The binder covered a patch of a WapI family immunity protein from Veillonella where strands bearing aromatic and polar side chains met several loops, one of them rich in aspartate. It was a 91-residue minibinder that faced this surface with two helices.

Target sequence, possibly one domain of the protein: MGVVEINLLGEYDRWYEYDVYIRGGSFAGKASFSITFDEYEVLLNTLEKMYKSLCGEAIISDSDTDDFVHITMLKYGHIKIESQLGRSWKDNWVKLSFESDQGLLRSIIQQFKSFSNNNTVN

Starting binder: NEEEEEDAAEEAKLRRRIASAKHRLKRLLERIEANGATVERSEDPSVFQINDDGVSEATKVLVRLAFHVGRRLADTQEQLDLVLARMRAAQ

All structures and binding effects came from computation, not experiment. Each mutant carried replacements in the binder and was compared with the incumbent, the best design up to that point.

## Mutant 1: R24K, L65F

R24K in helix 1 and L65F in helix 2 were together predicted to weaken binding sharply. R24 had lain against the target's Y12 and W15 and formed salt bridges with E17 and D64, while L65 had rested on the target's L9, G10, Y12 and E17. The mutant could not be placed reliably. Lysine lacks arginine's flat guanidinium group and phenylalanine needs more room than leucine, so either could have been responsible.

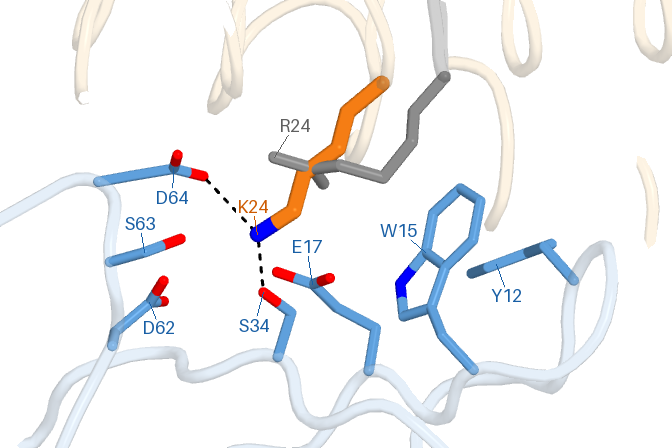
R24K near the target's Y12, W15, E17 and D64, with the old side chain gray, the new one orange and target residues blue. Dashes in these pictures mark polar contacts in a single prediction; the discussion ignores those that don't recur across predictions.

## Mutant 2: E6A, H23Y, V69L

With E6A and H23Y in helix 1 and V69L in helix 2, predicted affinity rose greatly, making this the incumbent. Position 6 stayed clear of the target, and Y23 only grazed its D13. The longer L69 settled against the target's Y12 and E17, which valine had scarcely reached. Better filling of that space was a plausible cause, though no replacement was tested alone.

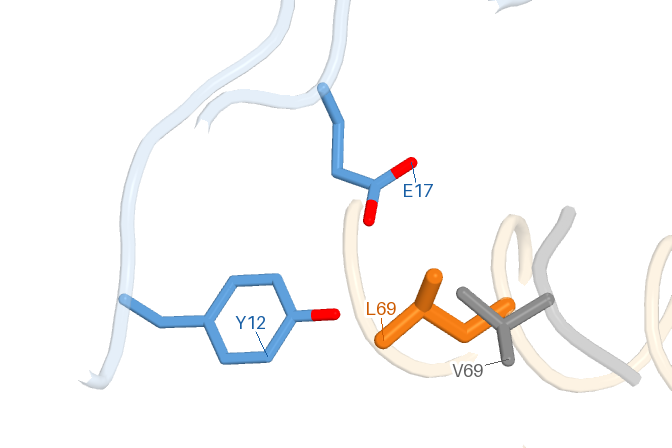
V69L beside the target's Y12 and E17.

## Mutant 3: R24A, R31A, A58F

Combining R24A and R31A in helix 1 with A58F in helix 2 came out far behind in the prediction, and no dependable pose emerged. R31 had only brushed the target, and A58 had no lasting contact. The likeliest cause was the loss of R24, since alanine could reproduce neither its contacts with the target's Y12 and W15 nor its salt bridge with D64.

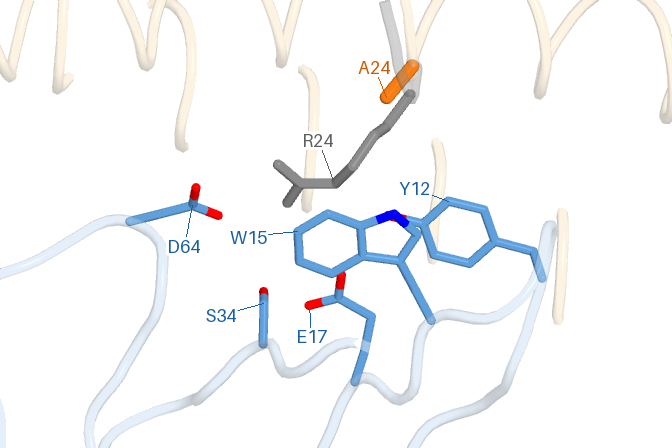
R24A, laid onto the earlier pose, near the target's Y12, W15, E17, S34 and D64.

## Mutant 4: A21Q, A37G

The predicted effect of A21Q in helix 1 and A37G in a loop was positive, and both were carried forward. Glutamine reached the target's D64, which alanine had not, while position 37 remained off the interface. Among other shifts, the binder's R24 gained a hydrogen bond to the target's S34. A polar side chain plausibly suited the acidic loop, but the pair shared the credit.

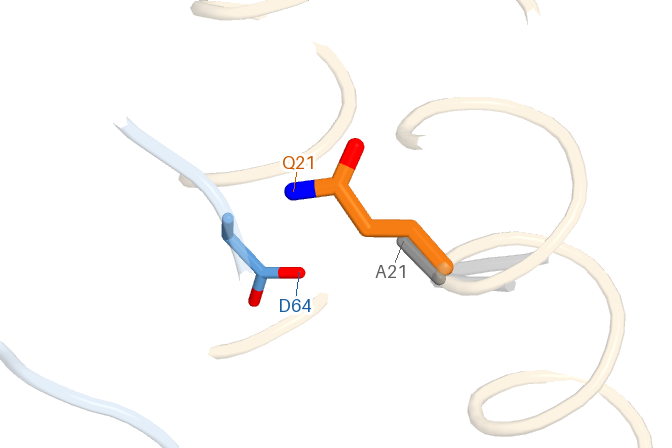
A21Q next to the target's D64.

## Mutant 5: R24G, L62R

Predicted affinity fell steeply with R24G in helix 1 and L62R in helix 2. The binder adopted a different pose, in which G24 merely skimmed the target's D66 and W89. R62 hydrogen-bonded to the target's Q84 but lay near the like charge of K95. Removing the side chain at 24 may have released the original pose, and glycine also tends to destabilize helices.

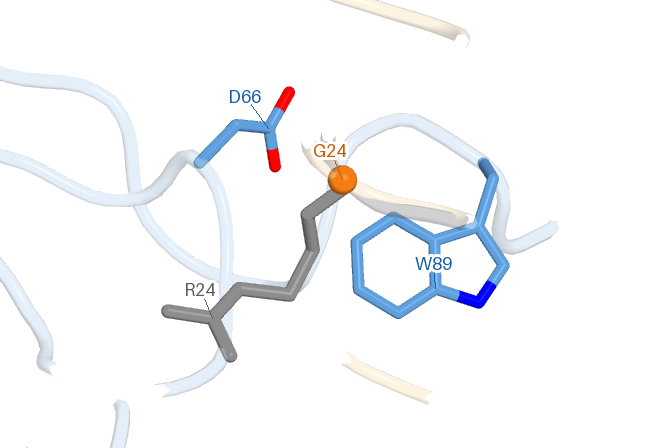
R24G, with the old binder laid onto the new pose, near the target's D66 and W89.

## Mutant 6: R17Q

R17Q, alone in helix 1, was predicted to diminish binding greatly. Arginine had lain along the target's D64 and T65, hydrogen-bonded to the T65 backbone and formed a salt bridge with D66. Glutamine still touched D64 and bonded to its backbone, but lost T65 and D66. Hydrogen bonding apparently could not substitute for length and positive charge at this loop.

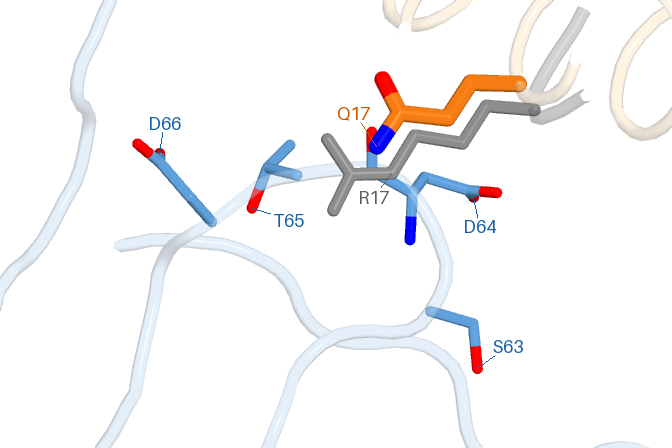
R17Q beside the target's S63, D64, T65 and D66.

## Mutant 7: A58P

A58P in helix 2 came out behind in the prediction. Neither side chain made a lasting contact with the target, so contacts did not explain the result. Proline lacks a backbone amide hydrogen and might have disturbed the helix.

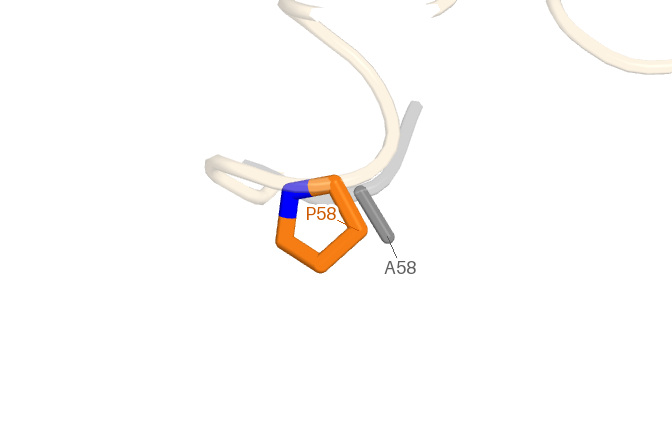
A58P, with no target residue close enough to draw.

## Mutant 8: Q21L, P45G

For Q21L in helix 1 with P45G in a loop, the predicted effect was negative. Leucine rested on the target's D64 as glutamine had, and position 45 stayed away from the target. A nonpolar group beside a carboxylate, or a more flexible binder loop, could have accounted for the decline.

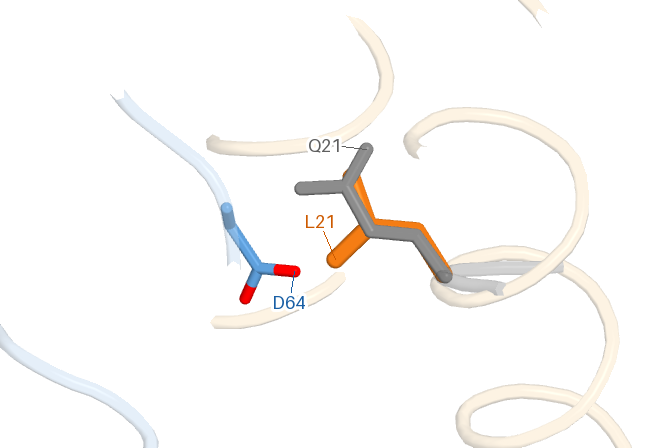
Q21L against the target's D64.

## Mutant 9: R24F, R72I, D75T

R24F in helix 1, joined by R72I and D75T in helix 2, was predicted to weaken binding severely. No trustworthy pose remained. R72 had formed salt bridges with the target's E17, D62 and D64 and hydrogen bonds with S34 and the S32 backbone, while D75 had leaned on W89. Putting hydrophobic residues in place of both arginines probably left the acidic patch without its partners.

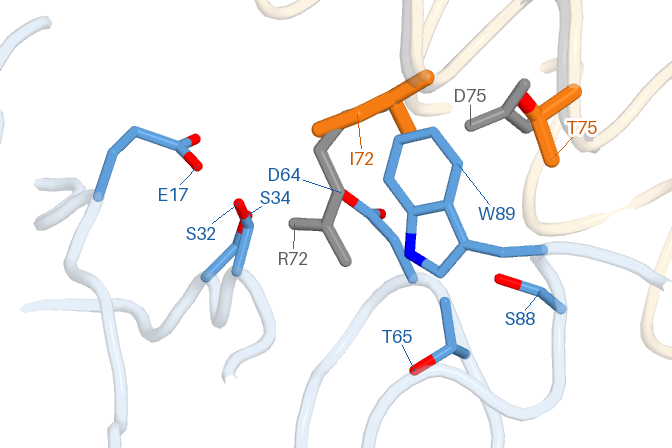
R72I and D75T, laid onto the earlier pose, near the target's E17, S32, S34, D64 and W89.

## Mutant 10: R24L

With only R24L in helix 1, predicted affinity plunged, and the binder had no reliable placement. Leucine could in principle have packed on the target's Y12 and W15, but it could not hydrogen-bond to Y12 and S34 or pair with E17 and D64. This isolated position 24 and suggested that hydrophobic contact alone was insufficient there.

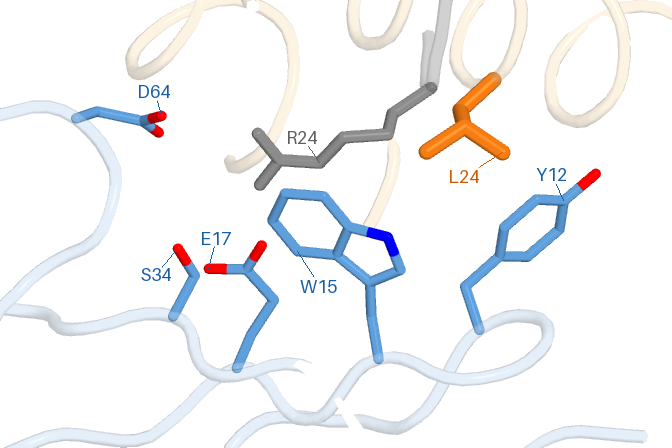
R24L near the target's Y12, W15, E17, S34 and D64.

## Mutant 11: L69D, D75N

Two helix 2 replacements, L69D and D75N, had a strongly negative predicted effect and left the pose uncertain. In the incumbent, L69 lightly touched the target's Y12 and D64, and D75 lay against W89. Aspartate at 69 would have brought negative charge toward an acidic surface, a likelier problem than the conservative change at 75.

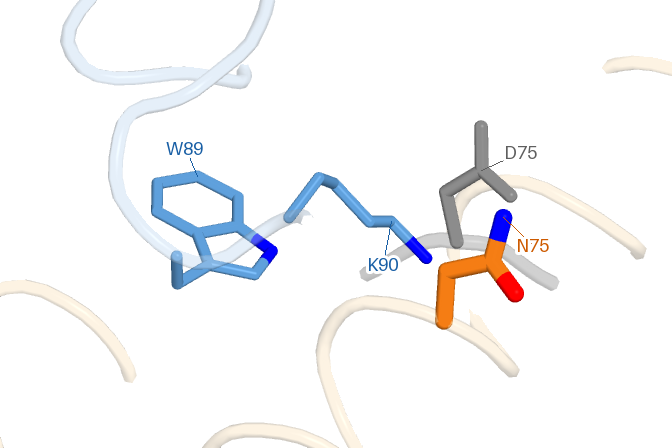
D75N near the target's W89 and K90.

## Mutant 12: G37A, A58P

G37A in a loop and A58P in helix 2 left predicted affinity essentially unchanged, so the incumbent stayed. Neither position engaged the target before or after. Since A58P alone had fallen behind, alanine at 37 may have compensated, but the contacts offered no explanation.

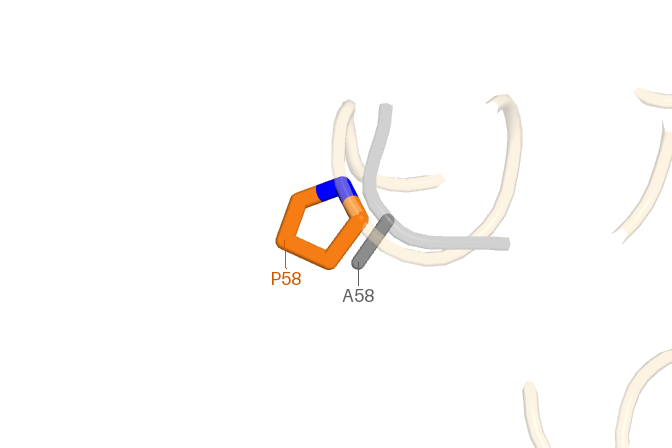
A58P, shown without target residues because none lay close enough.

## Mutant 13: R31M

R31M in helix 1 was predicted to strengthen binding and became the incumbent. Arginine had only skimmed the target's Y12 and D13. Methionine packed against Y12, and the binder's R27 settled onto D13. An uncharged, hydrophobic side chain seemed better suited to this spot beside an aromatic ring.

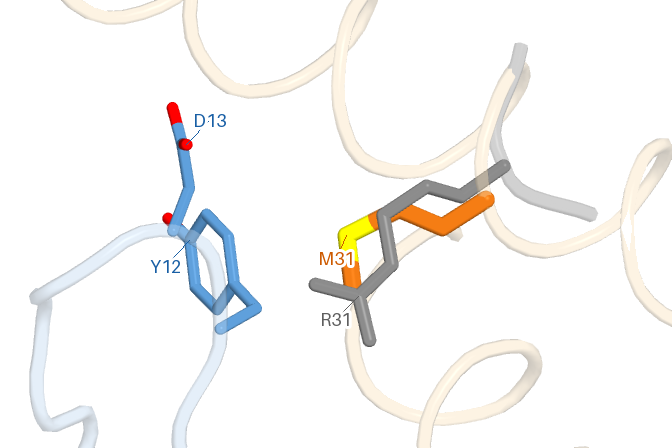
R31M by the target's Y12 and D13.

## Mutant 14: R17H, H68Q

The pairing of R17H in helix 1 and H68Q in helix 2 finished far behind in the prediction, without a credible pose. H68 had rested on the target's L9, and R17 had held its D64, T65 and D66. Histidine is short and mostly neutral, so the result echoed R17Q, although H68Q may have contributed.

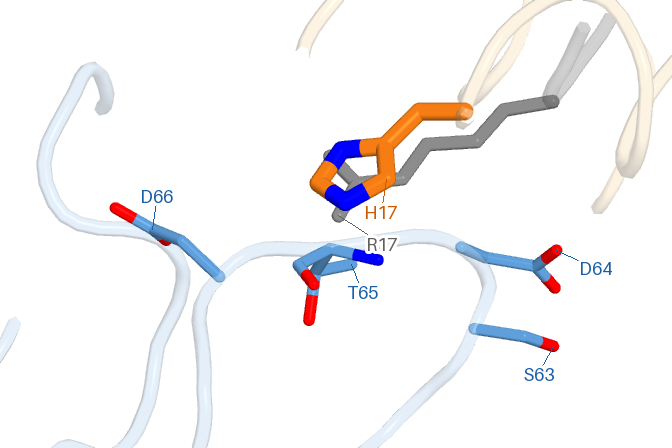
R17H beside the target's S63, D64, T65 and D66.

## Mutant 15: E10L, G70A

E10L in helix 1 and G70A in helix 2 were predicted to boost binding, and both were kept. E10 had sat near the like charge of the target's D66. Leucine removed that apparent repulsion without adding a contact, and A70, also off the interface, may have steadied its helix. Elsewhere, the binder's D75 gained a salt bridge with the target's R87. The contributions could not be separated.

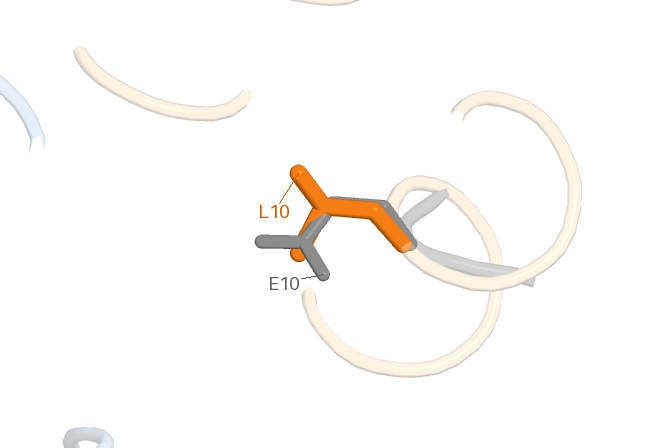
E10L, with no target residue near enough to be drawn.

## Mutant 16: M31I, L69V

Predicted affinity held about level with M31I in helix 1 and L69V in helix 2, and neither was adopted. Isoleucine lost methionine's contact with the target's Y12, while valine, like leucine, touched the target only lightly. Unless the effects cancelled, neither methionine's packing nor leucine's extra length was essential, which tempered the packing explanations for mutants 2 and 13.

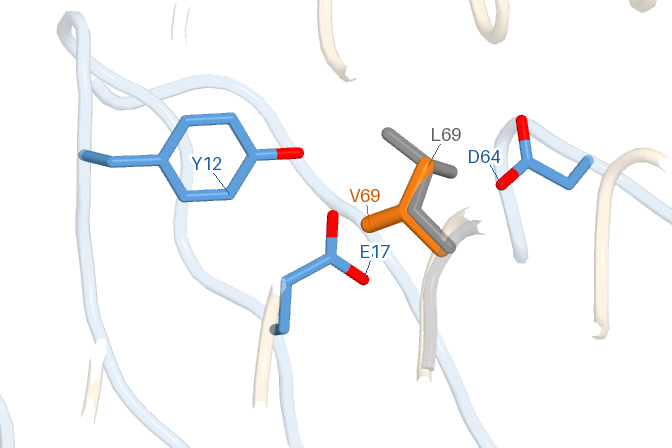
L69V near the target's Y12, E17 and D64.

## Mutant 17: L28I, L69R

With L28I in helix 1 and L69R in helix 2, predicted affinity fell. I28 kept leucine's contact with the target's Y12. R69 formed salt bridges with the target's E17 and D64, but the binder's R72 lost its links to E17 and S34, and H68 left L9. The added arginine may have competed with one already well placed, though L28I could also have mattered.

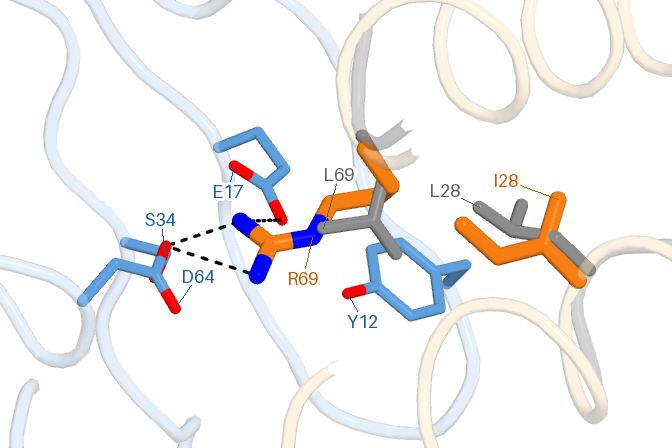
L69R and L28I near the target's Y12, E17, S34 and D64.

## What the predictions favored

Mutant 15 was the best design overall, far ahead of the start in predicted binding and with a confidently modelled interface. It carried E6A, E10L, A21Q, H23Y, R31M, A37G, V69L and G70A.

Final binder: NEEEEADAALEAKLRRRIASQKYRLKRLLEMIEANGGTVERSEDPSVFQINDDGVSEATKVLVRLAFHLARRLADTQEQLDLVLARMRAAQ

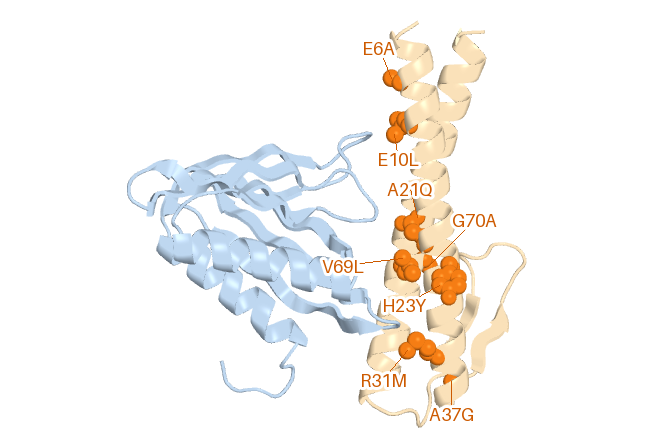
The final complex, with the target pale blue, the binder pale orange and side chains that differ from the start as orange spheres.

The predictions favored long, positively charged side chains facing the target's acidic residues. The clearest cases were the binder's R24, which joined the aromatic Y12 and W15 to E17 and D64, and R17, which held the loop through D66. R72 appeared similarly central, although it was never replaced alone. At the edges, K13 and R27 paired with the target's D66 and D13, while D75 and E78 met its R87 and K90.

Around these, the favored design placed hydrophobic residues at 28 and 31 beside the target's Y12, leucine at 65 and histidine at 68 over L9, and Q79 and L82 against W89. It had glutamine at 21 and a modest aliphatic residue at 69. The predictions argued against replacing R17 or R24 and, less firmly, against either charge at 69, an acid near the target's D66, or proline at 58.